# Nanobody design against a Synechococcales DUF3598 domain-containing protein

Target: MTQAFSASSVRADWSPSPEPKQWQQLRQSLLPGDSWRFVDATSTDQLEAGEYIRRPRTVGDSVELDAGLILKKADQPEWSVRVVPMRAVCPEDRLERKDANGGWTPYPGRAVTAVRVRWICSL

Starting nanobody (numbered sequentially along the chain): QVQLQESGGGLVQAGGSLRLSCTASGRTSSIYAMGWFRQAPGKEREFVATVIWSGGGADYADSVKGRFTISRDNAKNTVYLQMNSLKPEDTAVYYCAALLRSPGDPYLYRLYWGQGTQVTVSS

Predicted starting complex, target first:
Amino acid sequence: MTQAFSASSVRADWSPSPEPKQWQQLRQSLLPGDSWRFVDATSTDQLEAGEYIRRPRTVGDSVELDAGLILKKADQPEWSVRVVPMRAVCPEDRLERKDANGGWTPYPGRAVTAVRVRWICSL
Amino acid sequence: QVQLQESGGGLVQAGGSLRLSCTASGRTSSIYAMGWFRQAPGKEREFVATVIWSGGGADYADSVKGRFTISRDNAKNTVYLQMNSLKPEDTAVYYCAALLRSPGDPYLYRLYWGQGTQVTVSS
Repeated sequence: MTQAFSASSVRADWSPSPEPKQWQQLRQSLLPGDSWRFVDATSTDQLEAGEYIRRPRTVGDSVELDAGLILKKADQPEWSVRVVPMRAVCPEDRLERKDANGGWTPYPGRAVTAVRVRWICSL
Repeated sequence: QVQLQESGGGLVQAGGSLRLSCTASGRTSSIYAMGWFRQAPGKEREFVATVIWSGGGADYADSVKGRFTISRDNAKNTVYLQMNSLKPEDTAVYYCAALLRSPGDPYLYRLYWGQGTQVTVSS
């Protein structure tokens, strides 16, 4: 009898923390209407940023969604918002964004992007 | 560039009503949402209500829900705030705000402010 050795890679599951109160007010004002779901917030000397998604929908091996970004850079006078149609390409742990022609182009990721994609794909 | 002009503020007794108006001029074809914020002395500016310009709905702060109603008249580029059952706690400068799509970036929105109008609710 030969005992099979499997190398299982146990990755820590990541999920969003509860939306902080100060971000709730910003979301209500700057991402109005729909059920935006809090993902993460970043606060540094250079940047305040809140990340949201809405309407995840499975399409084949991908999850399509809107990404919402509430942003204030230290050198800018006011908040700005991005709302970008995106999809999580689940087999590849990567994001794509919709371009002006309706096609999908790769979204440059950060180290945390793959973790976020795995979470999106588990929804 | 957008300009926002508020009107309709004033002094009213508790339990009374006021209607605020805000008219936008300039790049009004780029408006995504309009809304109202308020700032009482010694407090941070807080969200009151917002409406999606294309008719996708309205959102309200918990403190005003059921008493205030936001509405829009797209033909006049005007948003209204009907304030009923006013309380002394509603005393504040009320600011109109507009969220506009940015030129040259189809996914970017920026926030613009009016000059504010004083609402004072006496007991």

All structures and binding changes here are computed predictions, not laboratory measurements.

## The target's P32 loop and the binder's CDR3

Round 1 makes Y32F in CDR1, where the tyrosine rests against target P32. With Y32F, the predicted complex seems far more loosely bound. No reliable binding pose emerges, and the tyrosine's contacts do not explain why removing its hydroxyl costs so much here.

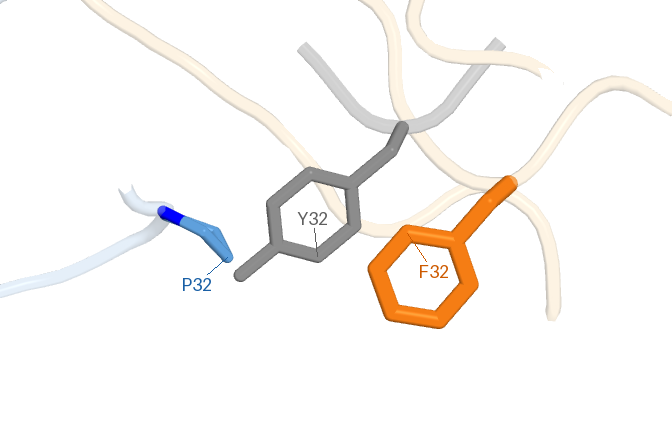
Y32F beside target P32, with the old side chain gray, the new one orange and target residues blue. Each close-up shows one of several predicted models, with close polar atoms joined by dashes; a bond that most other predictions lack is treated as absent in the text.

Round 2 tries Y107I in CDR3. The tyrosine pairs backbone to backbone with target V83, packs against V83, V84 and P85, and hydrogen-bonds to the backbone of target K98. Introduced into the parent, Y107I produces a large predicted loss in binding. The variant has no dependable pose, perhaps because isoleucine's branch next to the backbone fits this site poorly.

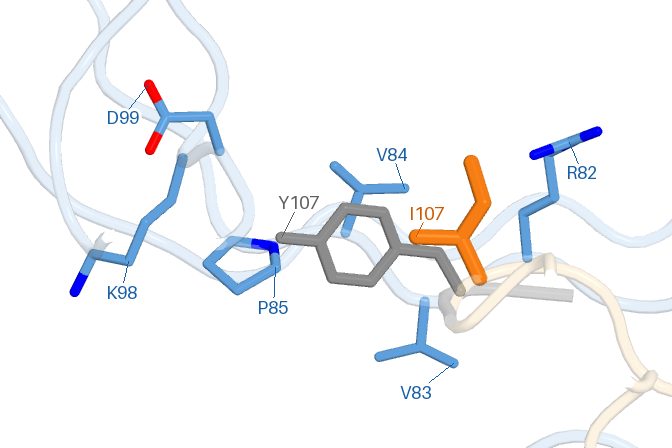
Y107I laid onto the earlier design's pose, near target V83, V84, P85 and K98.

Round 3 makes S102D at a CDR3 position with no steady target contact. The variant is predicted to bind better and becomes the parent. The aspartate makes no steady contact either, so any effect is probably indirect, through charge or loop shape.

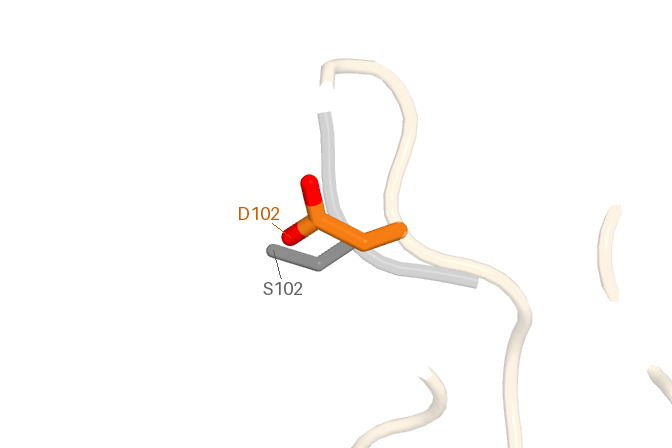
S102D, with no target residue close enough to be drawn.

Round 4 shortens a CDR2 side chain with I52V, where the isoleucine lies against target P32 and G33. The variant performs better than the parent in the prediction and is carried forward. Valine keeps P32 and gives up G33, suggesting that a compact hydrophobic group suits this loop.

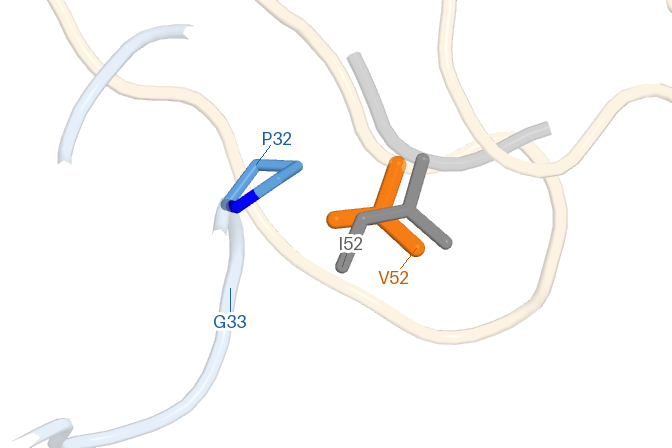
I52V beside target P32 and G33.

## CDR3 along the target's V81–P85 strand

Round 5 tests Y107V. The parent's tyrosine hydrogen-bonds to the backbones of target V83 and K98 and covers V84 and P85. In the model, Y107V appears strongly detrimental to binding. No convincing pose is found. Valine shares isoleucine's β-branch, which points to a common problem of shape.

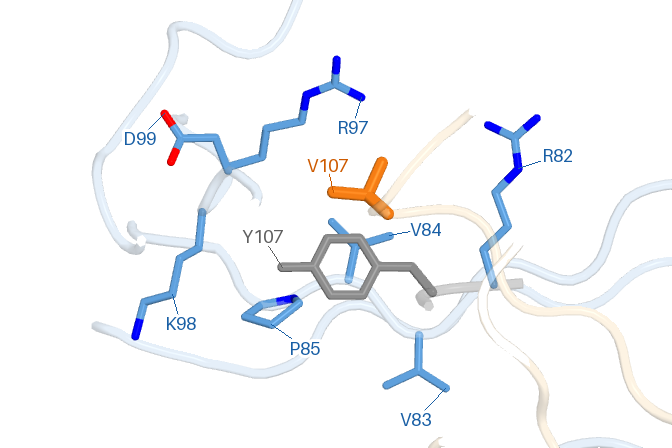
Y107V near target V83, V84, P85 and K98.

Round 6 replaces the same tyrosine, with the same contacts, through Y107N. Relative to the parent, this gives a roughly equivalent predicted binder, and the tyrosine stays. Asparagine keeps the backbone pairing with target V83 and packs on V83 and V84, without reaching P85 or K98. A ring therefore seems dispensable, provided the side chain accommodates the pairing.

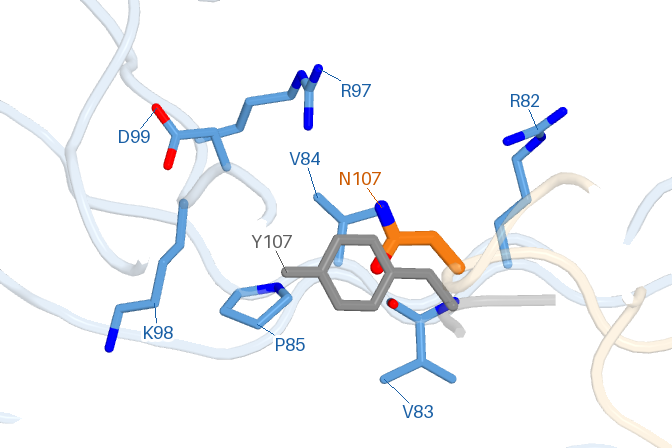
Y107N near target V83, V84, P85 and K98.

Round 7 makes Y109S. This CDR3 tyrosine pairs with the backbone of target V81 and lies across V81 and V83. With Y109S, the modelled complex seems much more loosely bound. No trustworthy pose remains; serine is probably too small and polar to cover the target's valines.

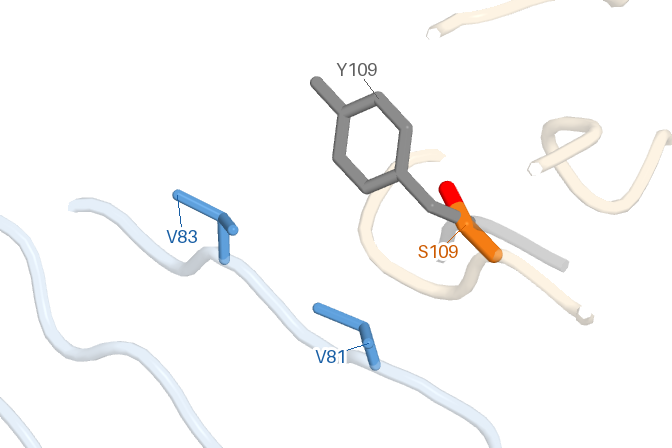
Y109S beside target V81 and V83.

## CDR2 and the middle of CDR3

Round 8 tries D59Y in CDR2, where the aspartate touches target Q28 and hydrogen-bonds to the backbone of G33. The substitution produces a large loss in predicted binding. Tyrosine packs on target P32, G33 and D34 and hydrogen-bonds to D34, but both original interactions disappear. The new contacts apparently cannot replace a short polar group's hold on the loop backbone.

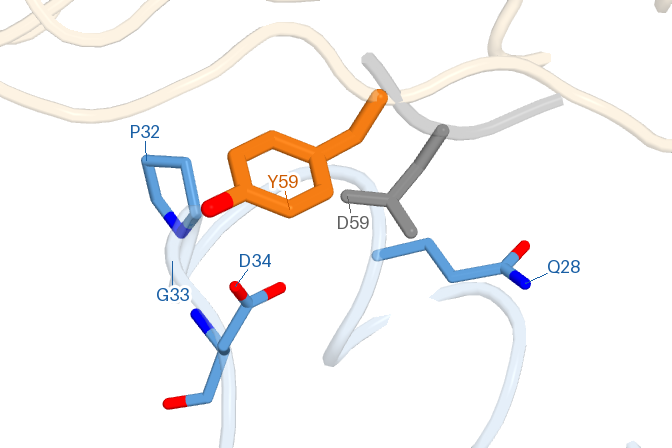
D59Y among target Q28, P32, G33 and D34.

Round 9 makes P106Q at a CDR3 proline that has no steady contact with the target. The variant is expected to bind better and becomes the parent. Glutamine only grazes target A100, while binder A33 now meets target P32. Removing proline's backbone constraint may let the binder settle more closely.

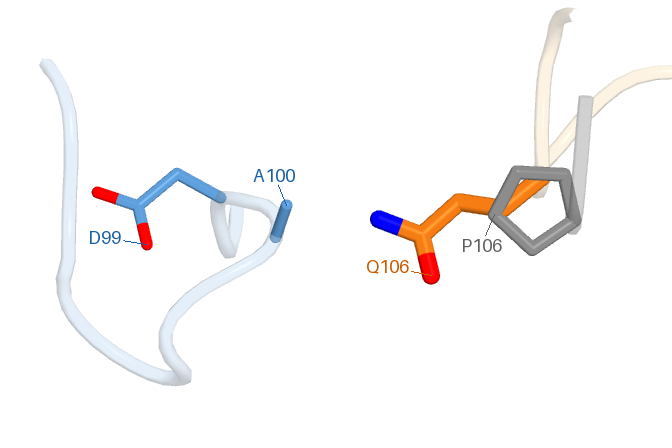
P106Q near target D99 and A100.

Round 10 combines V52I+Q106E+Y107N. In the parent, V52 touches target P32, Q106 grazes target A100, and Y107 engages target V83, V84, P85 and K98. The variant performs far worse than the parent in the prediction. I52 and E106 keep their predecessors' contacts, while N107 retains only V83 pairing and V84 packing. Binder Y109 gains target V81 packing, but binder A33 leaves target P32 and binder D59 loses its bond to target G33. Undoing the earlier valine gain, or placing glutamate near target D99, could contribute; the causes cannot be separated.

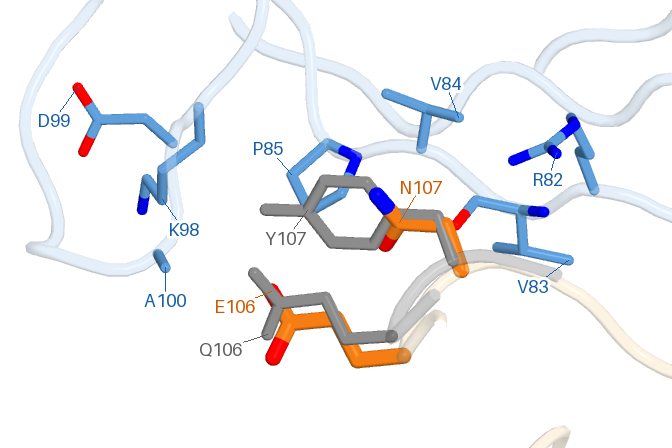
Y107N and Q106E near target V83, V84, P85, K98, D99 and A100.

## Around target R82

Round 11 makes D105K+L108F+Y109M in CDR3. D105 forms a salt bridge with target R82, L108 leans on that arginine, and Y109 pairs with target V81 and covers V83. The combination appears strongly detrimental to predicted binding. F108 still meets R82, M109 keeps the pairing and packs on both valines, and binder Y107 adds V83 packing, but K105 finds no steady partner. Charge reversal beside the arginine is the likeliest cause, though it is not tested alone.

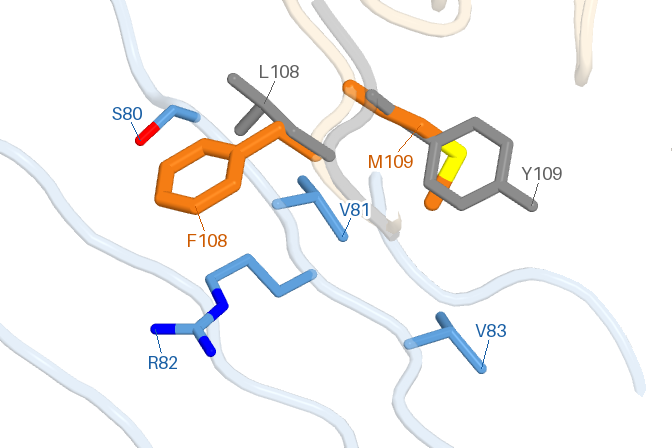
Y109M and L108F beside target S80, V81, R82 and V83.

Round 12 tries L108I, changing only the leucine that leans on target R82. Relative to the parent, this makes a poorer predicted binder. Isoleucine still touches R82 and binder Y109 gains V81 packing, but the D105 salt bridge and binder A33's contact with target P32 are lost. The altered branching may shift the arginine or CDR3 enough to break the ion pair.

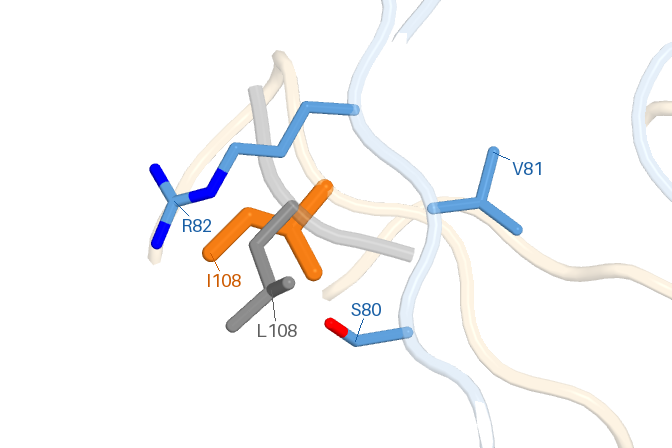
L108I beside target S80, V81 and R82.

## CDR1 and the target surface from L30 to V83

Round 13 combines S30G+Y32F+Y107W. Binder S30 has no steady contact, Y32 now only brushes target L30, P32 and R54, and Y107 still engages target V83, V84, P85 and K98. With these substitutions, the predicted complex seems more tightly bound, and all three are kept. G30 stays off the target, F32 packs on target L31 and V83, and W107 preserves the tyrosine's interactions while adding packing against K98. Binder L99 also reaches target V81. Broader hydrophobic coverage is a plausible reason, but no single substitution can take the credit. Y32F alone did badly in round 1, so its effect seems to depend on the surrounding sequence.

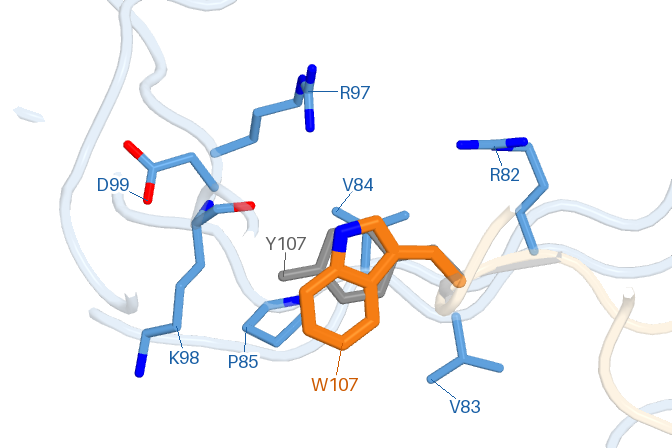
Y107W near target V83, V84, P85 and K98.

Round 14 makes F32L+V51S+D105L. F32 packs on target L31 and V83, V51 barely reaches target P32, and D105 holds the salt bridge to target R82. Introduced into the parent, the set produces a large predicted loss in binding. No reliable pose results. Losing the ring, the acidic charge or a valine that may support CDR2 could each be responsible.

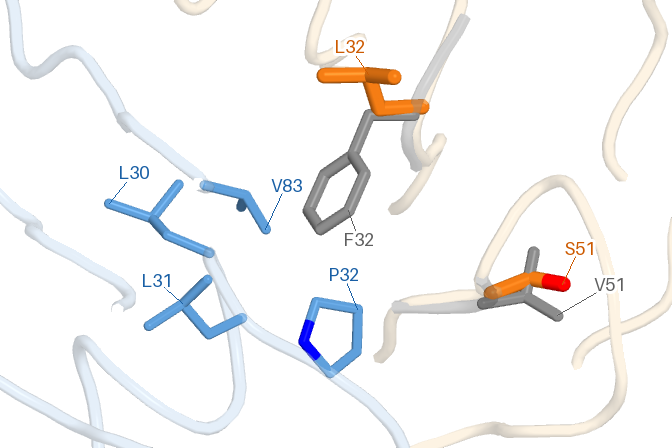
F32L and V51S laid onto the earlier design's pose, near target L30, L31, P32 and V83.

Round 15 tests F32W, enlarging the ring that sits on target L31 and V83. The variant is predicted to bind worse, so the parent stands. Tryptophan keeps those contacts, and both it and binder L99 now touch target P32. However, binder T50 loses its packing on target S29 and P32 and its hydrogen bond to the S29 backbone. The larger ring probably nudges the target away from CDR2.

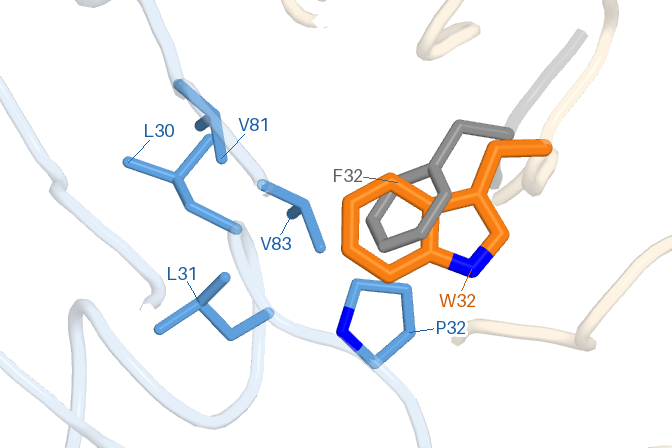
F32W among target L30, L31, P32, V81 and V83.

## What the target wants from a binder

The best design comes from round 13 and carries S30G+Y32F+I52V+S102D+P106Q+Y107W. Its interface is confidently modelled, and it is predicted to bind far better than the starting nanobody.

Final sequence: QVQLQESGGGLVQAGGSLRLSCTASGRTSGIFAMGWFRQAPGKEREFVATVVWSGGGADYADSVKGRFTISRDNAKNTVYLQMNSLKPEDTAVYYCAALLRDPGDQWLYRLYWGQGTQVTVSS

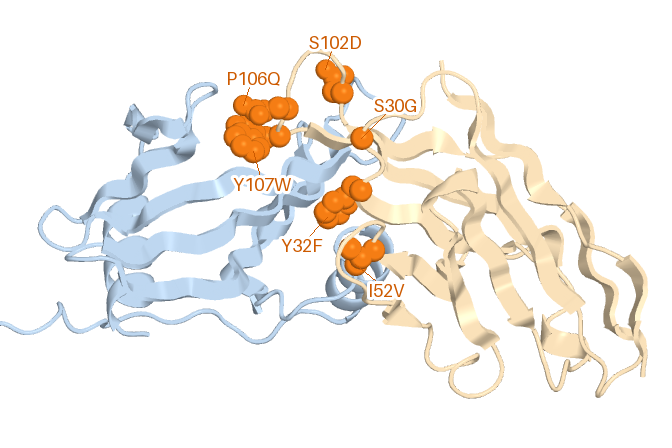
The whole final complex, with the target pale blue, the binder pale orange and side chains that differ from the start as orange spheres.

The predictions favor a CDR3 that pairs with the target's strand, binder 107 with V83 and binder 109 with V81. Position 107 accepts tyrosine or, in the final combination, tryptophan; asparagine alone is about neutral, while isoleucine and valine are best avoided. Position 109 seems to need a sizeable side chain to cover target V83, rather than serine. Opposite target R82, the predictions favor aspartate at 105 supported by leucine at 108, and both combinations that removed the acid fared badly. Binder D102 and Q106 are favored despite little direct contact.

At the target's Q28–G33 helix and loop, the predictions favor modest size: valine at binder 52, aspartate rather than tyrosine at 59, and, in the final context, phenylalanine rather than tryptophan at 32. Binder F37, F47 and T50 against target S29, L99 and L111 against target L30, and W113 against target E78 complete the interface, though none was varied. Avoid added bulk that gains a local contact at the cost of hydrogen bonds to the target's backbone.